Interviewer: The target is 6-carboxy-5,6,7,8-tetrahydropterin synthase from an unclassified Candidatus Omnitrophota: MYEISIEDEFSAAHFLKLYDGSWERRHGHNWKVSVVVRSDTLDSMEVVVDFEALKPNLKKVLSEFAHICFNDHPEFKGGRKNPSTENIAKLIHDRLKVNFKSKTARLVKVTVCETPDACASYYPNR

The starting nanobody, numbered sequentially, is: QVQLVESGGGLVQAGGSLRLSCAASGRLEDVIWMGWFRQAPGKEREFVAVVFVGGGGTDYAHSVKGRFTISRDNAKNTVYLQMNSLKPEDTAVYYCAVLIVYGDGSSKRYWGQGTQVTVSS

Folding the sequences together gives this model.
């Protein structure tokens, strides 16, 4: 079995609804994103997936979120969901999956860090 | 409801420096970030630098890291872009921008009119 990973980053603001129903102070982060892809076999280039295909896909996905406030994004707007690091990780995964084209490789994890020492990961069950 | 006025653009030789200023006025309580974007002839507007209000720090486009520095003066509601080691490819109209996020979570981005920066070789 083989595994590859890539990283990228973007900056955006968010704020969470707290347990008492109030909102925390609006603030921004430089979000770091890591994507892990696995395959039991290699393709015709003897790679899991081409980095030159995967990196632009991630960059395009992150361009949707760069310099916004997540609370105004359709996924979170109106308080539908809290824009937690966990929900942002799942959102990024779901966007990557739309354009992820491989018969043998799978997205296995997306990790998002709001700071270098505070990260959340989403593991799709496929 | 927000006005942004840029200044400090001009003509400079490659390797030189410029400092851009952007004065913000109007309703500013809900500003989340202030920043700079640029647009070269025949290209789309691109991100240059941003500073978050109230924490979160700064961010830069890869092409300007280490050469440009964004800062702001809260007392004057002014953001600055110190541009050092300028290159001909930095030639563009530079736009100041802010993002306002309202209490209901809705947001709006405001733009200045732009200031021309020209870097000659």
């Amino acid at each position: 079995m083989y595994e590859i990973s890539i990283e990228d980053e973007f900056s955006a603001a968010h704020f969470l609804k707290l347990y008492d129903g109030s909102w925390e102070r609006r603030h921004g982060h430089n979000w770091k994103v890591s994507v892990v892809v696995r395959s039991d076999t290699l393709d015709s280039m003897e790679v899991v997936v081409d980095f030159e295909a995967l990196k632009p896909n991630l960059k395009k996905v992150l361009s949707e979120f760069a310099h916004i406030c997540f609370n105004d994004h359709p996924e979170f707007k109106g308080g539908r969901k809290n824009p937690s690091t966990e929900n942002i990780a799942k959102l990024i995964h779901d966007r990557l999956k739309v354009n992820f084209k491989s018969k043998t490789a799978r997205l296995v994890k997306v990790t998002v860090c709001e700071t270098p020492d505070a990260c959340a990961s989403y593991y799709p069950n496929r | 409801q927000v006005q942004l006025v840029e200044s400090g653009g001009g003509l400079v030789q490659a390797g030189g420096s410029l400092r851009l200023s952007c004065a913000a006025s109007g309703r500013l309580e809900d500003v989340i970030w202030m920043g700079w974007f640029r647009q070269a002839p025949g290209k789309e507007r691109e991100f240059v630098a941003v500073v978050f209000v109230g924490g979160g720090g700064t961010d830069y486009a890869h092409s300007v890291k280490g050469r440009f520095t964004i800062s702001r003066d809260n007392a004057k509601n002014t953001v600055y872009l110190q541009m050092n080691s300028l290159k001909p490819e930095d030639t563009a109209v530079y736009y100041c921008a802010v993002l306002i996020v309202y209490g209901d979570g809705s947001s709006k981005r405001y733009w200045g009119q732009g200031t021309q920066v020209t870097v000659s070789s």

Designer: Every structure and binding outcome here is a computed prediction, not a measurement.

Interviewer: Does I32S+V101T+G105A+S107K help or hurt?

Designer: It hurts predicted binding badly, leaving no reliable pose. In the parent, binder I32 and V101 lie against target R26, V101 also meets F15 and C69, and binder S107 hydrogen-bonds to target D72. Making the first two polar may weaken that nonpolar contact, but no mutation is isolated.

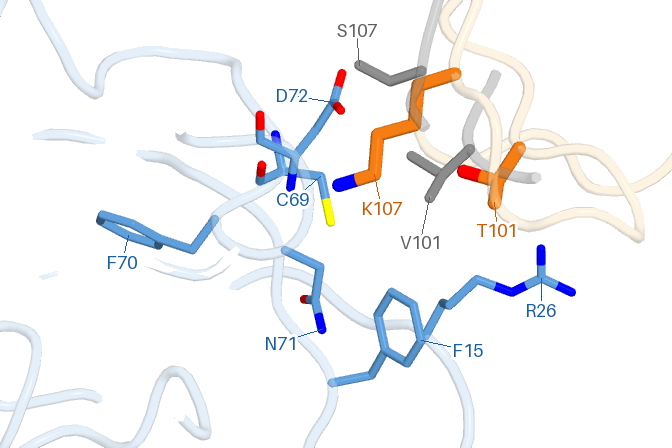
S107K and V101T laid onto the parent's pose near target F15, R26 and D72, with old side chains gray, new ones orange and target residues blue. Dashes in these pictures mark polar contacts in a single prediction; the discussion ignores those that don't recur across predictions.

Interviewer: Does V101L+Y102R+G103S+R109L, all in CDR3, strengthen the hold on the target?

Designer: No, predicted binding gets far weaker, and the placement is uncertain. Leucine cannot replace binder R109's hydrogen bond to the target's H67 backbone, and an arginine at 102 might repel nearby target R26.

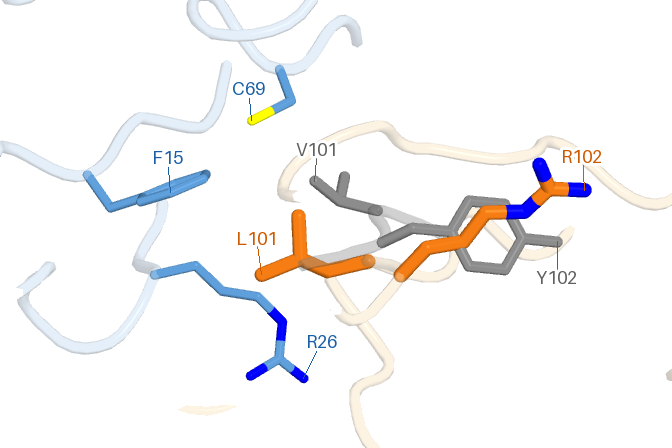
V101L and Y102R with target F15, R26 and C69.

Interviewer: With W33F+V101D, does the binder become less sticky?

Designer: Yes, far less in the prediction, with no trustworthy pose. Phenylalanine lacks the ring NH with which binder W33 can bond to the target's H67 backbone. Aspartate puts a charge where valine meets target F15 and C69. Either could be costly.

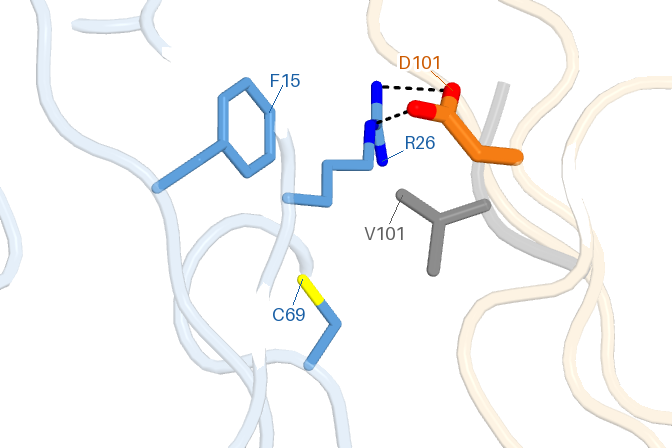
V101D with target F15, R26 and C69.

Interviewer: Is F52S+T58Q, in CDR2, a help or a hindrance?

Designer: A large predicted hindrance, without a dependable pose. Binder F52 covers target S11, A12 and G28, small residues that let a ring lie close, and serine probably leaves a gap. Binder T58 bonds to target N30 through its backbone, so glutamine's effect is harder to judge.

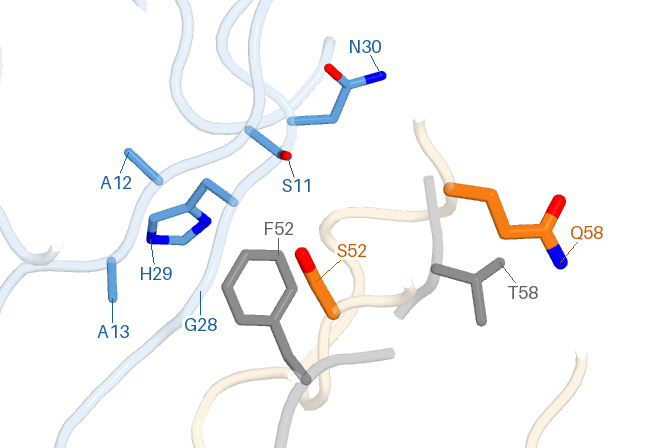
F52S and T58Q with target S11, A12, G28 and N30.

Interviewer: Does G54A+G55T tighten the grip?

Designer: No, the modelled grip is far weaker. The glycines only graze target R25 and G28. Afterward, binder A54 grazes R25 and R26, and T55 makes no lasting contact. Such small contact changes don't explain the drop, though the loop may need glycine's flexibility at 55.

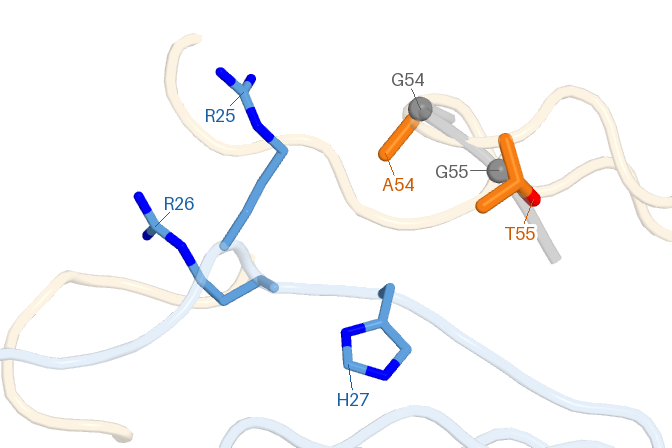
G54A and G55T with target R25, R26 and H27.

Interviewer: Does D59R+S106R make it less sticky?

Designer: Yes, far less by prediction, and no pose is convincing. Binder D59 hydrogen-bonds to target S11, while S106 only brushes D72. A long, positive arginine probably cannot reproduce the short aspartate's bond, although the second mutation may contribute.

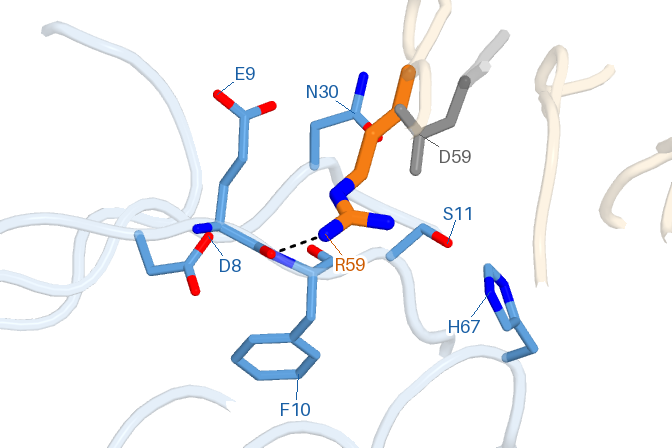
D59R with target E9, S11, N30 and H67.

Interviewer: Does F52D+V101A+G105S+S106N help or hurt?

Designer: It hurts greatly in the prediction, which settles on no pose. The binder loses its ring over target S11, A12 and G28, and shrinks the side chain meeting F15, R26 and C69. Those losses seem likelier causes than the peripheral changes at 105 and 106.

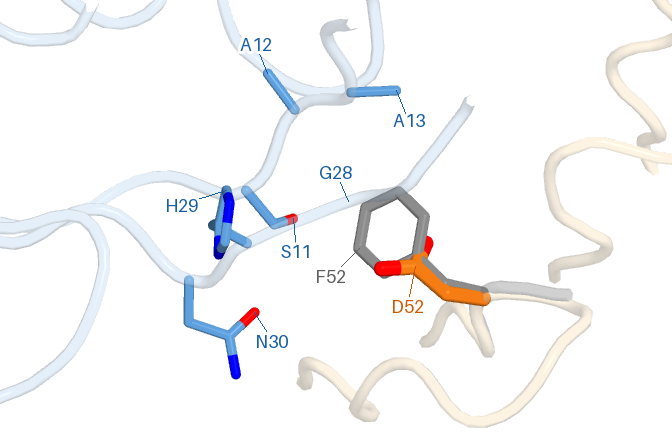
F52D laid onto the parent's pose near target S11, A12 and G28.

Interviewer: Does F52Y+S107T strengthen binding?

Designer: Yes, predicted binding strengthens, and this becomes the parent. Binder Y52 keeps the ring contacts, reaches target A13, and adds hydrogen bonds to S11 and the A12 backbone. T107 preserves serine's bonds to target D72.

Elsewhere, binder V31 and G55 gain backbone bonds to target R26 and G28. Binder I32 reaches C69, while V101 lets go of R26 and C69. The tyrosine hydroxyl is a plausible contributor, but the mutations arrive together.

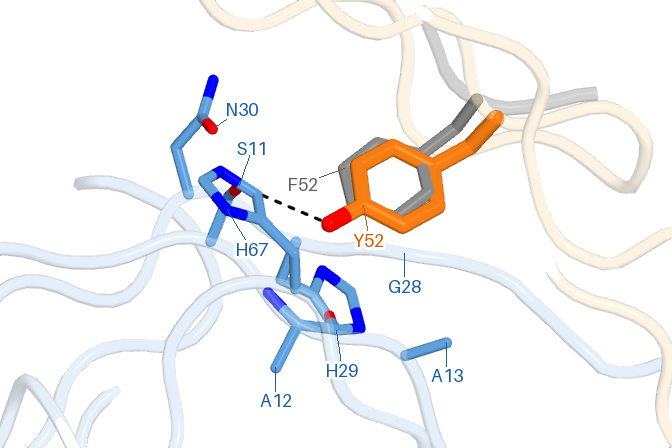
F52Y with target S11, A12, A13 and G28.

Interviewer: With G54D+V101L, is the binder less sticky?

Designer: Yes, it is predicted to be far less sticky, with no reliable pose. In the parent, binder G54 skims target R25, R26 and H27, and V101 rests against F15. Aspartate beside arginines and leucine beside an aromatic ring both look reasonable, so the contacts don't explain this.

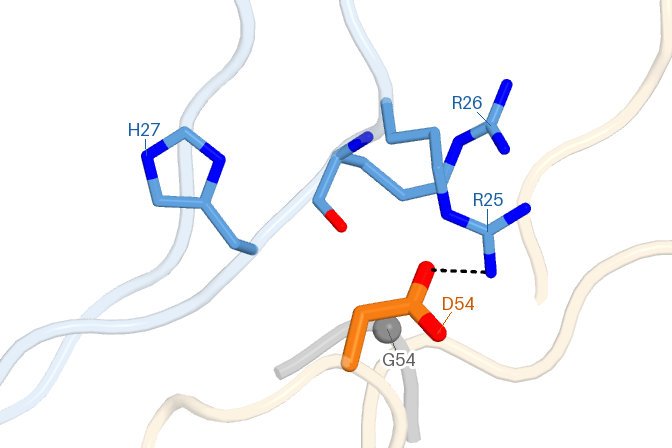
G54D with target R25, R26 and H27.

Interviewer: Is I32F+Y52E+V53M+S106A a gain or a loss?

Designer: A large predicted loss, with the placement uncertain. Glutamate cannot supply binder Y52's flat surface over target S11, A12, A13 and G28. Phenylalanine might also crowd target C69, where binder I32 sits.

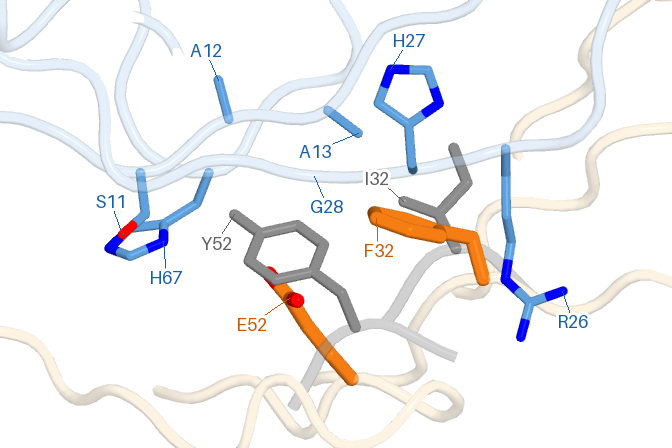
Y52E and I32F with target S11, A12, A13, R26 and G28.

Interviewer: Does V31W+Y52F strengthen the hold?

Designer: Yes, the predicted hold is stronger, making this the parent. Binder W31, in CDR1, keeps valine's backbone bond to target R26, and binder E29 gains one too. F52 retains the ring contacts but loses the hydroxyl's bonds, and binder D59 loses a bond to target H67. So the hydroxyl is dispensable here. Tryptophan may help arrange CDR1, though the contacts don't establish that.

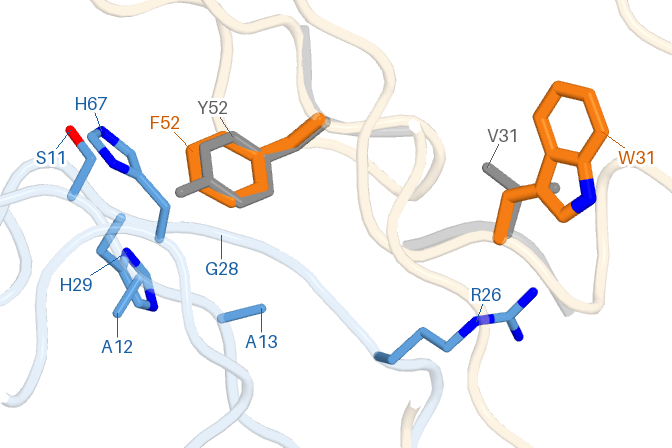
Y52F and V31W with target S11, A12, A13, R26 and G28.

Interviewer: Does E29D+F52G+V53F+G54P reduce stickiness?

Designer: Yes, sharply in the prediction, and no credible pose remains. Glycine removes the binder's ring from the target's S11 to A13 stretch, and proline restricts the backbone close by. Either could unsettle CDR2, while E29D alters a residue whose backbone bonds to target R26.

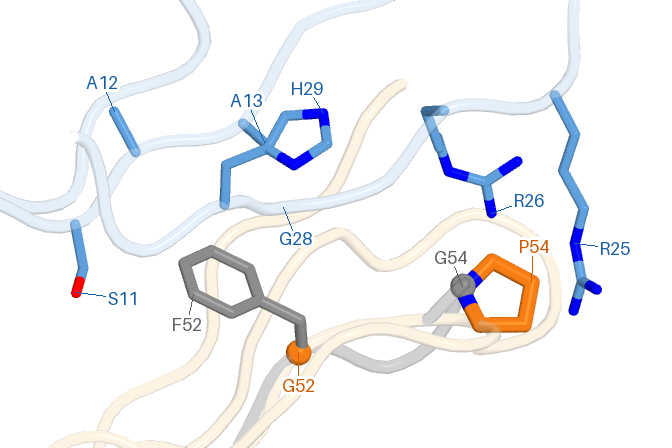
F52G and G54P laid onto the parent's pose near target S11, A12, R25 and G28.

Interviewer: Does G56D+T58N+D59Y+S106G help or hurt?

Designer: It hurts predicted binding badly, and the pose shifts. Binder D56 gains a hydrogen bond to target H29, and Y59 leans on N30. However, position 58's bond to N30 and 59's bond to S11 disappear, as do the backbone bonds from binder E29 and W31 to R26 and from G55 to G28. The new contacts apparently cannot replace that network.

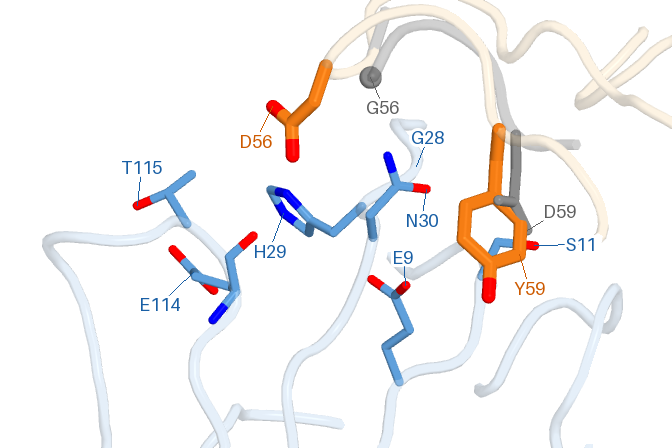
D59Y and G56D with target S11, G28, H29 and N30.

Interviewer: Does E29R+G105I give a firmer hold?

Designer: No, a far weaker one is predicted. Binder I105 reaches target F15, W23, N71, K77 and G78, and binder D30 forms a salt bridge with R26. Yet positions 29 and 31 lose their backbone bonds to R26, and G55 loses its bond to G28. Bulk at 105 may displace the loops, or R29 may repel R26.

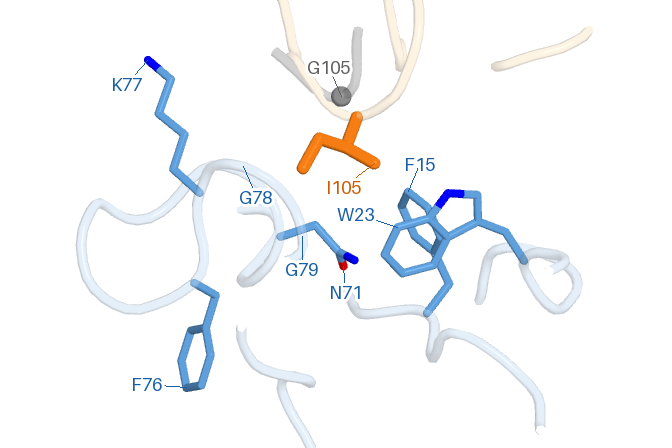
G105I with target F15, W23, N71, K77 and G78.

Interviewer: With V101L+R109K, does it become less sticky?

Designer: No, it is predicted to be about equally sticky, and the parent stays. Binder L101 meets target F15 and R26 just as valine does, while K109 drops arginine's bond to the H67 backbone. Both seem tolerable here, unless their effects cancel.

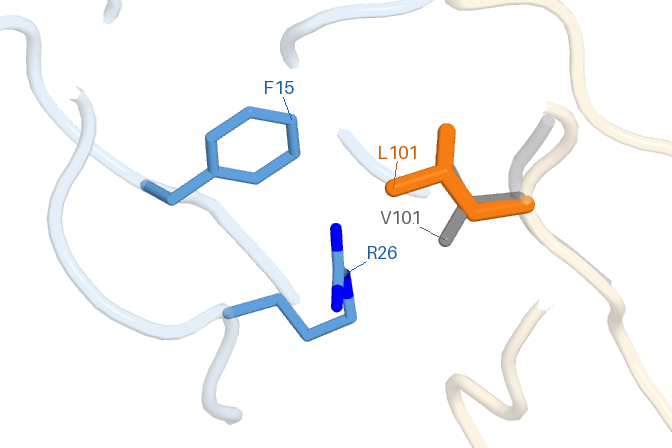
V101L with target F15 and R26.

Interviewer: Is D30N+G55L+G56N+G105Y helpful or harmful?

Designer: Harmful to predicted binding. Binder Y105 nestles against target F15, W23 and N71 and hydrogen-bonds to W23. Binder N56 bonds to the G28 backbone, and V53 reaches R26, but L55 loses glycine's backbone bond to G28. Again, extra contact at 105 comes without an overall gain, and replacing G55 may strain CDR2.

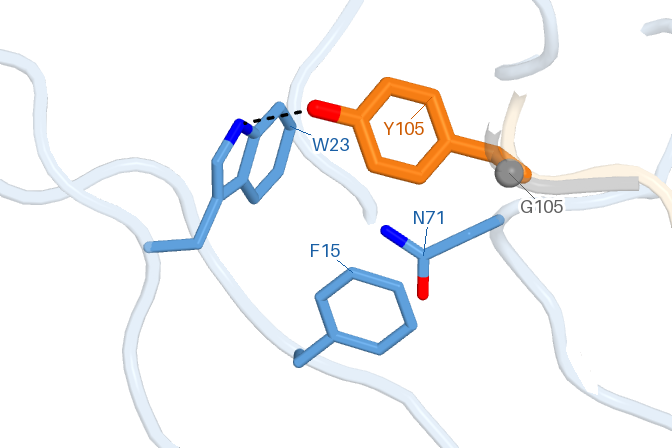
G105Y with target F15, W23 and N71.

Interviewer: Does F52Y+G54D+G57I+V101L strengthen binding?

Designer: Yes, predicted binding strengthens, and this becomes the parent. Binder Y52 bonds to target S11 and the S11 and A12 backbones, and D54 forms a salt bridge with R25. I57 covers G28, H29 and N30, where glycine had no lasting contact, and L101 stays against F15 and R26. Binder D59 regains its H67 bond, though I32 leaves R26 and G55 loses its G28 bond.

The earlier G54D+V101L candidate differs only in lacking W31 and I57, so one or both apparently make this combination work.

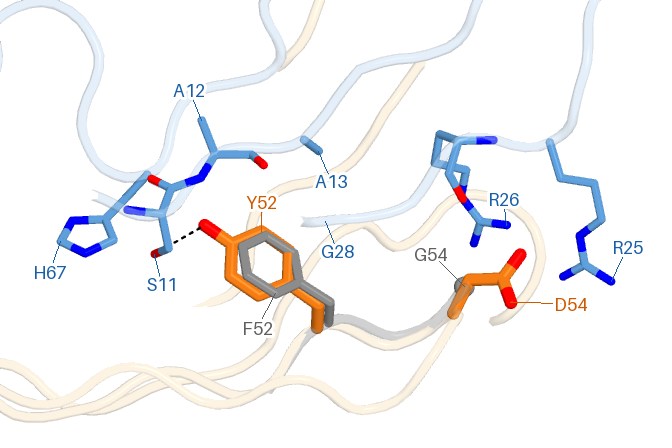
F52Y and G54D with target S11, A12, A13, R25 and G28.

Interviewer: Does V53G+I57L+S106E+T107I make it less sticky?

Designer: Yes, far less in the prediction. Binder I107 touches target C69 and D72 but loses threonine's hydrogen bonds, and L57 no longer covers G28. Binder I32 regains R26, but Y52's bond to the S11 backbone, T58's bond to N30 and L99's contact with I68 all go. Losing the hydroxyl beside D72 plausibly matters, and E106 might repel that aspartate.

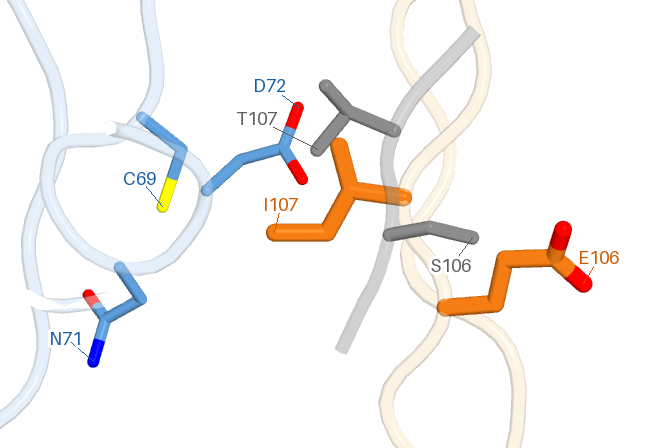
T107I and S106E with target C69, N71 and D72.

Interviewer: Which design comes out best?

Designer: The one carrying V31W+F52Y+G54D+G57I+V101L+S107T. It is predicted to bind far better than the start, with a confidently modelled interface: QVQLVESGGGLVQAGGSLRLSCAASGRLEDWIWMGWFRQAPGKEREFVAVVYVDGGITDYAHSVKGRFTISRDNAKNTVYLQMNSLKPEDTAVYYCAVLILYGDGSTKRYWGQGTQVTVSS

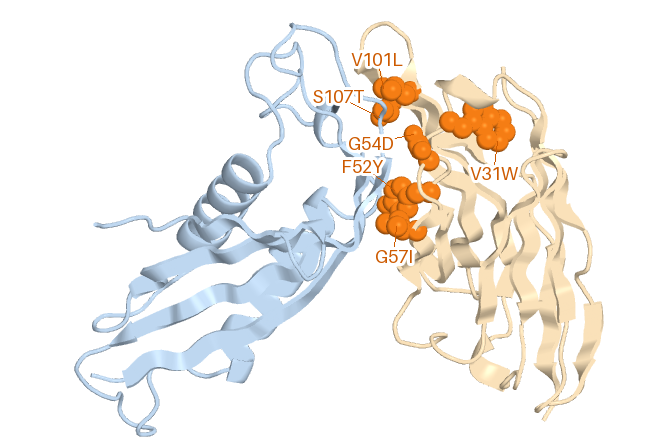
The final complex, with the target pale blue, the binder pale orange and side chains that differ from the start as orange spheres.

Interviewer: What does this target want from a binder?

Designer: The predictions favor an aromatic ring, phenylalanine or tyrosine, at binder 52 over target S11, A12, A13 and G28. They favor valine or leucine at 101 against F15 and R26, and serine or threonine at 107 for D72. The best design also pairs binder D54 with R25 and lays I57 along G28 to N30, though neither is tested alone.

Around these, it keeps binder W33 and F47 against target H67, I32 against C69, L99 against I68, D59 bonded to S11 and K65 paired with E9. Backbone bonds from binder 31 to R26 and 58 to N30 add support.

The predictions disfavor candidates that remove the ring at 52, make 101 polar, replace G55 or D59, or add bulk at 105. Since mutations always come in groups, these are patterns rather than isolated effects. New contacts seem worthwhile only when most of the existing network survives.